Edits to a nanobody against an antibiotic biosynthesis monooxygenase

The target was an antibiotic biosynthesis monooxygenase from Actinomycetota, possibly a single domain of it.

Target sequence: MPTLRIEHPITDYQTWRGAFDSFAPAREKAGVQQHRILLPVDDQQYVTVDLDFATIEAAQRFRAFLETTVWSDPDRAPALAGTPRTRILTPPDSDR

Starting nanobody, numbered sequentially along the chain: EVQLVESGGGLVQAGGSLRLSCVASGIDSPLDNAAWYRQPPGNERDWVATIFFDFPVYADSVKGRFTVSRDNAKNTLYLQMNSLEPEDTATYYCWDTDNGIWGQGTLVTVSS

Modelled complex:
Amino acid sequence: MPTLRIEHPITDYQTWRGAFDSFAPAREKAGVQQHRILLPVDDQQYVTVDLDFATIEAAQRFRAFLETTVWSDPDRAPALAGTPRTRILTPPDSDR
Amino acid sequence: EVQLVESGGGLVQAGGSLRLSCVASGIDSPLDNAAWYRQPPGNERDWVATIFFDFPVYADSVKGRFTVSRDNAKNTLYLQMNSLEPEDTATYYCWDTDNGIWGQGTLVTVSS
């Protein structure tokens, strides 16, 4: 199951969480099956988010939406305090 | 060859309405992740609205006045613009996010 991992600096978690929650319908349309929000123990002004998808294509399409519509607009990403870093990750094959 | 062609621009009085269309040709994929941008005279291109499948997102300056929609059967993206203001004067561009393609633009002029 592919995972879109997103991480970036934030101004504060509560502002970031409000924006994150406002896009729940977009995540549902994108086919996000579950999400995990984690903060570094040594940096509470930085967020990591994992979004799980059924396919790599779905993860790629949602990332493009975030890049072009959400992260490019301060009104849609009010807590964004630096450039997001992303990776699309898959589990290793079972015979690793 | 893939193209996006906008139409429906023109001159309209403040308070008026226009509907823009963006037709994709030369591709067989739907406009599932697409957007409208506008470039006011002498300014940078600004984001106006995005549609991601059936989920629309709007810039604050147009929220409540503009509606983005699409018709998959016609491979067409629409922008319904109501309560137009002189500040909405710009060349409007369609953008296909999945294919990274811009349209040619259609000019909207709103007179006071």

All structures and binding effects described here were computed, and none was measured.

Round 1 changed N to G at position 33, in the binder's CDR1. Predicted affinity decreased, and the starting design remained the running best. N33 had only grazed the target's R61, A64 and F65, yet the glycine variant could not be placed reliably on the target. Glycine removes the side chain and loosens the backbone, so the asparagine may have been helping to shape the binding surface.

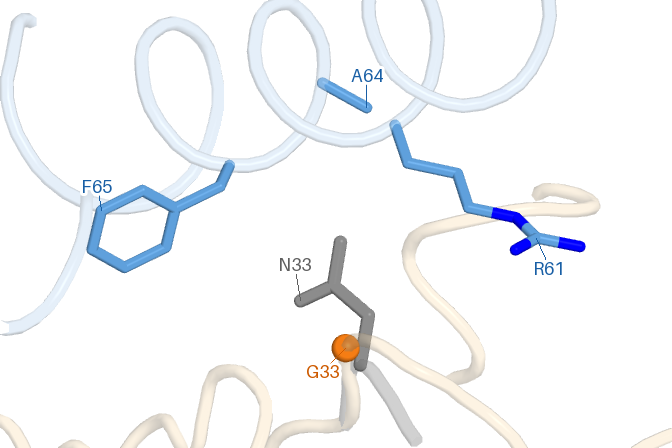
N to G at position 33 beside target R61, A64 and F65, with the old side chain in gray, the new residue in orange and the target's residues in blue. In every panel, a dashed line is a polar contact in that particular model; the text goes by what most predictions agree on, which may be fewer bonds.

In round 2, the edit was F to W at position 53, in CDR2. The variant was less likely to bind, by the model. F53 had lain lightly against the target's K29 and R61, and with tryptophan the binding position became uncertain. The larger ring may have fitted poorly near those long side chains.

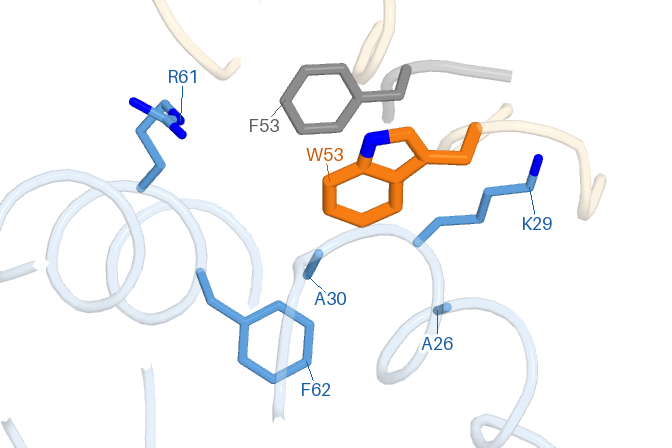
F to W at position 53, with target A26, K29, A30, R61 and F62.

Round 3 tried A to W at position 59, also in CDR2, and the result was a predicted loss. The binder's A59 had made only slight contact with R76, in a target loop. Tryptophan can stack against arginine, but no dependable complex emerged. There may have been too little room for so large a replacement.

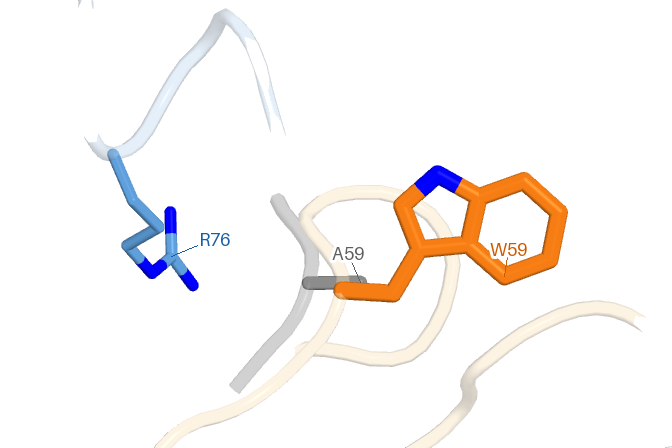
A to W at position 59, near target R76.

Round 4 combined N to I at position 33 with F to I at position 52. Predicted affinity fell. The binder's F52, in CDR2, had rested against the target's A30, F62 and F65, a hydrophobic patch well suited to an aromatic ring, while N33 had skimmed R61, A64 and F65. The variant had no clear binding position. Losing either the ring or the polar amide could have been responsible.

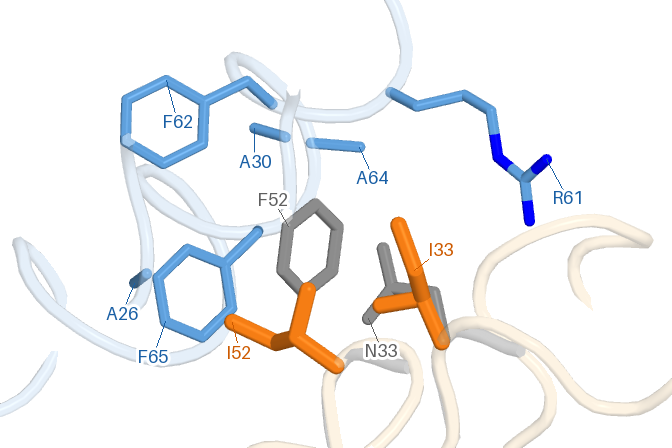
N to I at position 33 and F to I at position 52, laid onto the earlier design's pose, with target A26, A30, R61, F62, A64 and F65.

Round 5 changed Y to F at position 58, in CDR2. Predicted affinity stayed about the same, and the edit was not kept. Both residues formed a hydrogen bond to the target's R76 through their own backbone. That bond did not need the tyrosine hydroxyl, which probably explains why removing it mattered so little.

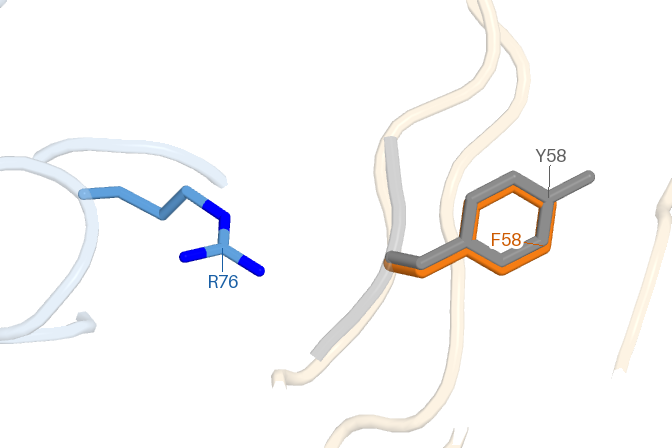
Y to F at position 58, beside target R76.

The edit in round 6 was F to M at position 52, which made the design less likely to bind, by the model. The phenylalanine's fit against target A30, F62 and F65 gave way to an uncertain complex. Methionine is hydrophobic but flexible, and it lacks a flat face. Together with round 4, this suggested that the patch favored an aromatic ring over an aliphatic chain.

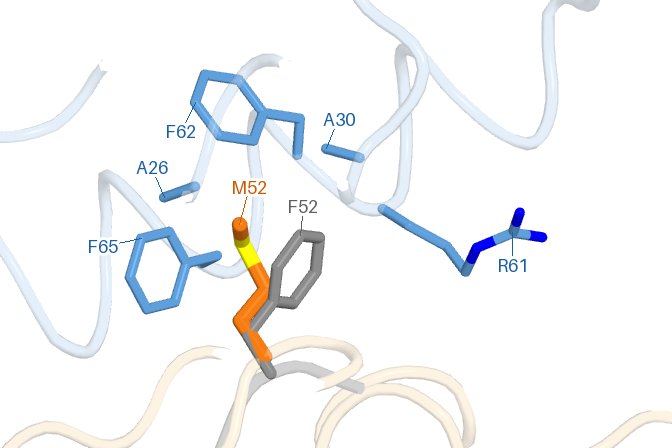
F to M at position 52, with target A26, A30, R61, F62 and F65.

Round 7 put in F to D at position 53 and gave a predicted loss. An acid might seem a good partner for the target's K29 and R61, which F53 had brushed, but the variant could not be positioned with confidence. Since tryptophan had also done worse, the site seemed to prefer phenylalanine's size and nonpolar surface to added bulk or charge.

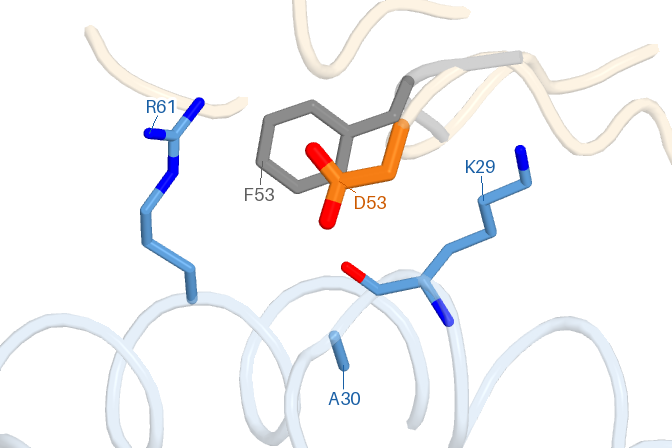
F to D at position 53, laid onto the earlier design's pose, with target K29, A30 and R61.

Round 8 paired F to L at position 55, in CDR2, with T to I at position 97, in CDR3. The predicted gain was large, and this variant became the running best. F55 had touched the target's F23, P25, A26 and F65, whereas the smaller L55 kept only P25 and A26. T97 had met target A64, and I97 reached T68 as well. Elsewhere, the binder's N33 settled against target R61 and hydrogen-bonded to its backbone, and the binder's F52 gained contact with K29. A trimmer residue at 55 and a more hydrophobic one at 97 may have let the nanobody seat better, but this round could not divide the credit.

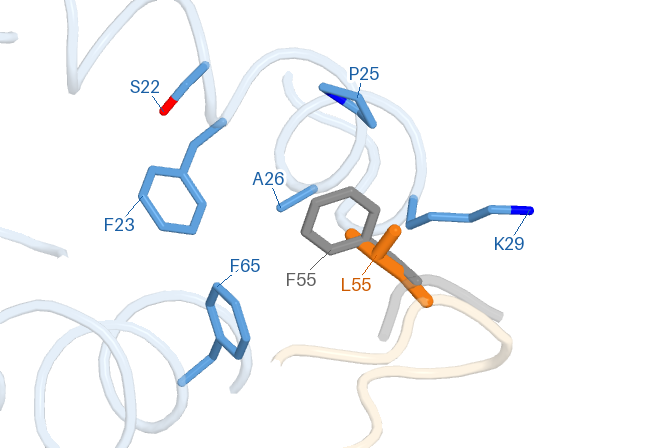
F to L at position 55, with target S22, F23, P25, A26, K29 and F65.

Round 9 changed S to V at position 29, in the binder's CDR1. Predicted affinity increased, and V29 joined L55 and I97 in the running best. Neither serine nor valine kept up any contact with the target. Nearby, however, the binder's D32 formed a salt bridge with target R61, while N33 and F52 stopped pressing against that arginine. The effect was probably indirect, with valine favoring a loop shape that presented D32 to R61.

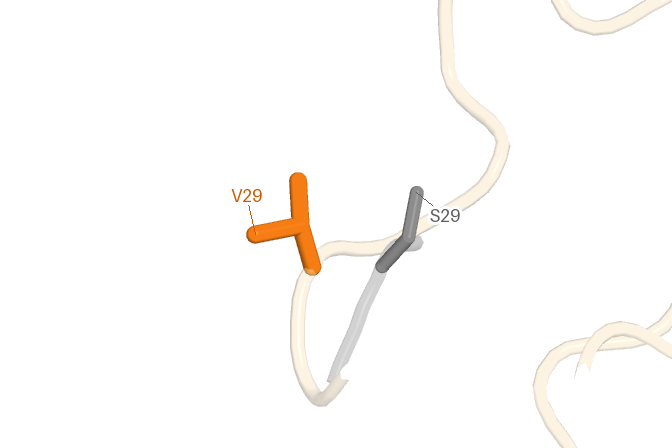
S to V at position 29, with no target residue close enough to be drawn.

In round 10, I to F at position 97 brought a predicted loss. The ring kept isoleucine's contacts with target A64 and T68 and added F65. But target R61 lost both its salt bridge with D32 and its backbone hydrogen bond with N33, and the binder's K63 came close to the similarly charged target R76. The ring may have shifted the binder, buying local contact at the cost of polar bonds elsewhere.

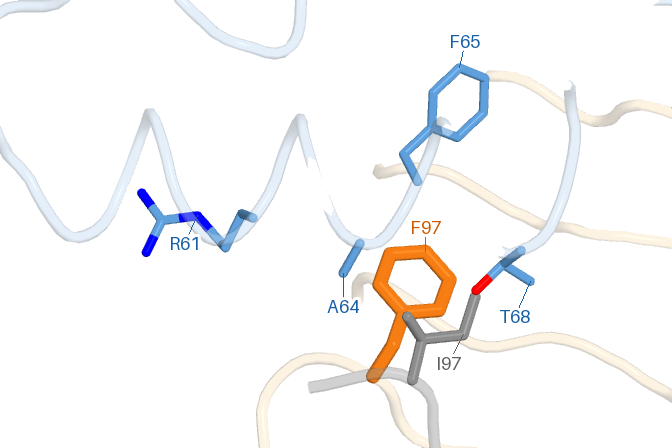
I to F at position 97, with target R61, A64, F65 and T68.

Round 11 made two CDR3 edits, I to W at position 97 and D to E at position 98. The design was far less likely to bind, by the model. I97 had sat against target A64 and T68, and D98 had lain along R61 and formed a salt bridge with it. No trustworthy complex was found for the variant. Tryptophan may have crowded the helix, or the longer acid may have misplaced its charge, and the two effects could not be separated.

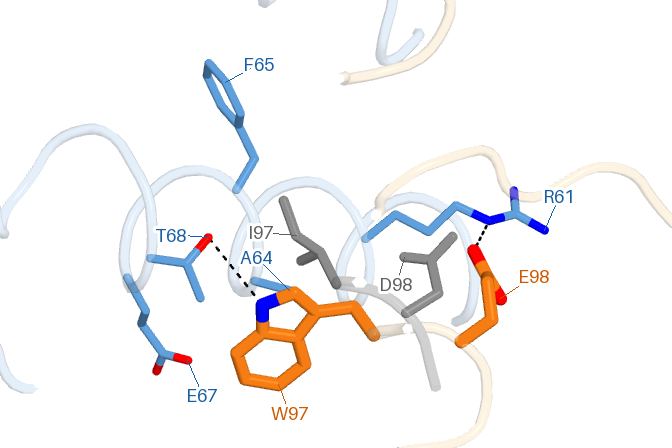
I to W at position 97 and D to E at position 98, with target R61, A64, F65, E67 and T68.

Round 12 tried I to L at position 97, and predicted affinity dropped sharply. Like phenylalanine, leucine touched target F65 as well as A64 and T68, and again the bonds from D32 and N33 to R61 disappeared. The binder's L55 also lost target P25, while its V57 and K63 moved up to target R76, the lysine bringing like charges together. Leucine and isoleucine are the same size, so the difference probably lay in where the side chain branches.

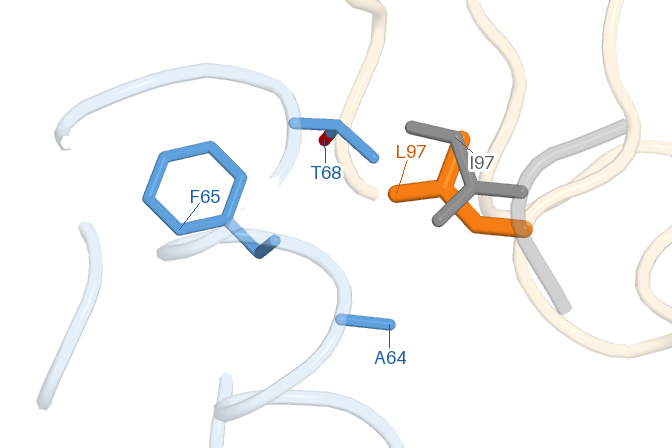
I to L at position 97, with target A64, F65 and T68.

With round 13 came I to V at position 97, and a large predicted loss. Valine touched the same target residues, A64 and T68, and nothing else changed noticeably, so the contacts did not explain the result. Valine shares isoleucine's branching but is one carbon shorter, which hinted that the site needed both the shape and the reach.

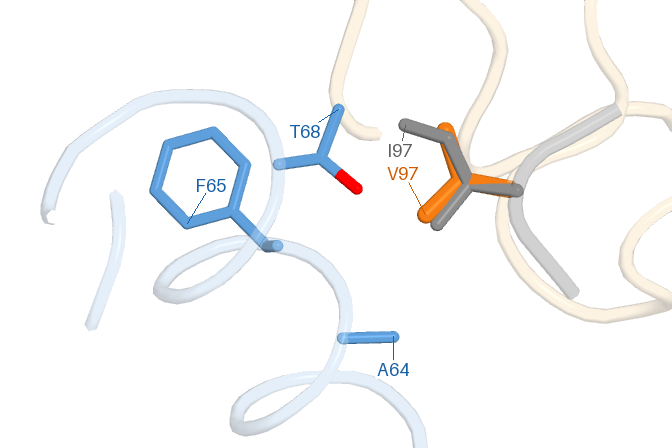
I to V at position 97, with target A64, F65 and T68.

Round 14 changed G to K at position 100, in CDR3. The variant was more likely to bind, by the model, and became the running best. Neither residue held a lasting contact with the target, leaving the gain unexplained at the interface. Replacing glycine may have stiffened the loop carrying I97 and D98, or the added positive charge may have helped.

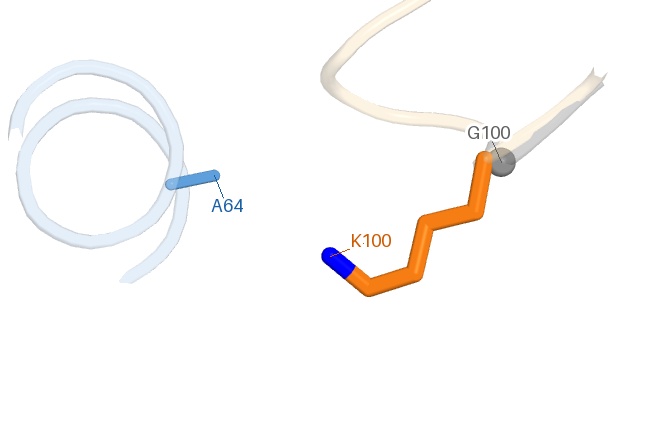
G to K at position 100, with target A64.

For round 15, the edit was L to N at position 55. Predicted affinity decreased steeply. Leucine had covered the target's P25 and A26, and the asparagine variant found no reliable placement. Those small nonpolar side chains offer an amide no hydrogen-bond partner. Both phenylalanine and leucine had been accommodated here, so the site appeared to need a hydrophobic residue.

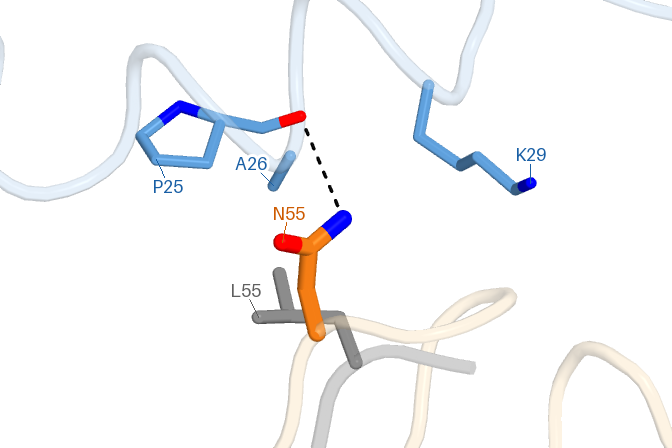
L to N at position 55, with target P25, A26 and K29.

Round 16 changed D to E at position 32, in CDR1, for a predicted loss. D32 had formed a salt bridge with target R61, but E32 had no steady hold on the target, although the binder's N33 regained close contact with the arginine. The charge was unchanged, so the extra carbon probably put the carboxylate out of position.

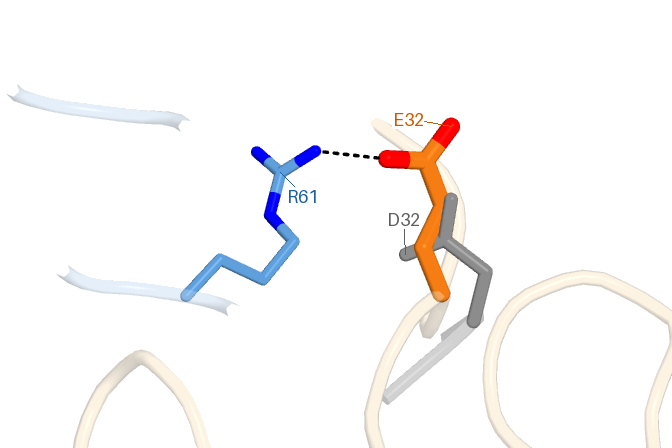
D to E at position 32, near target R61.

Round 17 joined D to E at position 32 with I to F at position 97. By the model, this design was much less likely to bind. E32 again lacked the salt bridge to target R61, F97 again added F65 to A64 and T68, and the binder's N33 lost its hydrogen bond to the R61 backbone. Each edit had done worse alone, and neither rescued the other.

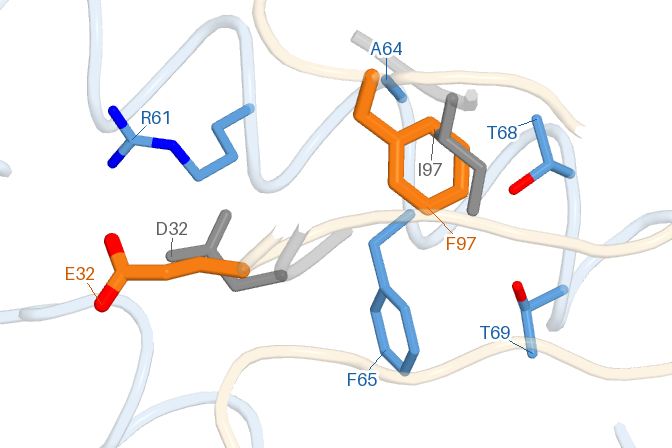
D to E at position 32 and I to F at position 97, with target R61, A64, F65, T68 and T69.

Round 18 repeated I to F at position 97 alone, now in the running best that carried K100. The predicted loss was large. Where I97 had fitted against target A64 and T68, the phenylalanine variant had no convincing binding position. This agreed in direction with round 10 and again suggested that the site suited isoleucine's shape better than a ring.

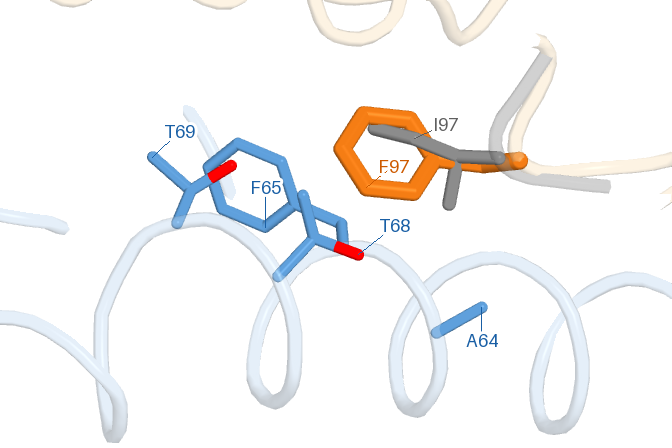
I to F at position 97, laid onto the earlier design's pose, with target A64, F65, T68 and T69.

The best design overall came from round 14. It carried S to V at position 29, F to L at position 55, T to I at position 97 and G to K at position 100. Its interface was modelled with confidence, and it was far more likely to bind than the start, by the model.

Final sequence: EVQLVESGGGLVQAGGSLRLSCVASGIDVPLDNAAWYRQPPGNERDWVATIFFDLPVYADSVKGRFTVSRDNAKNTLYLQMNSLEPEDTATYYCWDIDNKIWGQGTLVTVSS

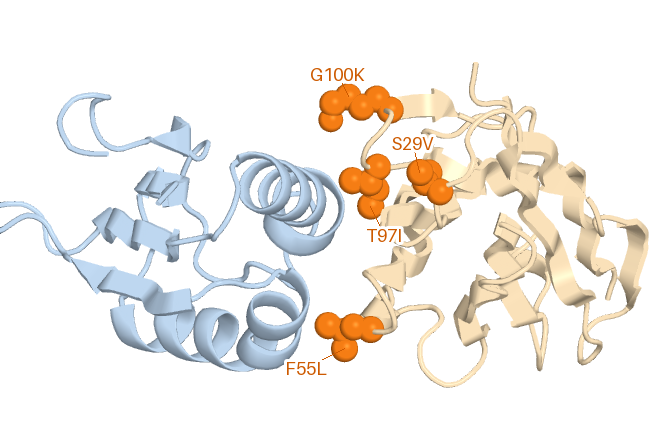
The whole final complex, with the target in pale blue, the binder in pale orange and the side chains that differ from the start as orange spheres.

The predictions favored a binder that covered the target's helical surface with closely fitted hydrophobic side chains. Binder F52 lay at the center, against target A26, K29, A30, F62 and F65, and aliphatic replacements did worse. Phenylalanine was also preferred at binder position 53, against K29 and R61. Position 55 called for a nonpolar residue over P25 and A26, with leucine in the best design. Position 97, against A64 and T68, favored isoleucine over valine, leucine and phenylalanine.

The main polar anchor was target R61, held by salt bridges from binder D32 and D98 and by a hydrogen bond from N33 to its backbone. The short acid was preferred at 32, and glutamate at 98 was tried only in a losing pair. V29 and K100 brought predicted gains without steady target contact.

Other binder contacts went untested: Y37 with target T68, W47 with T69, D73 and R76, T50 and V57 with F65 and T69, and salt bridges from D54 to K29 and from D60 to R76. D60 also sat near the target's similarly charged D75. Binder position 58 bonded to R76 through its backbone and accepted either tyrosine or phenylalanine.

The predictions argued against tryptophan at binder positions 53 and 59, glycine at 33, aspartate at 53 and asparagine at 55. They also argued against reaching for target F65 from position 97 at the expense of the bonds to R61.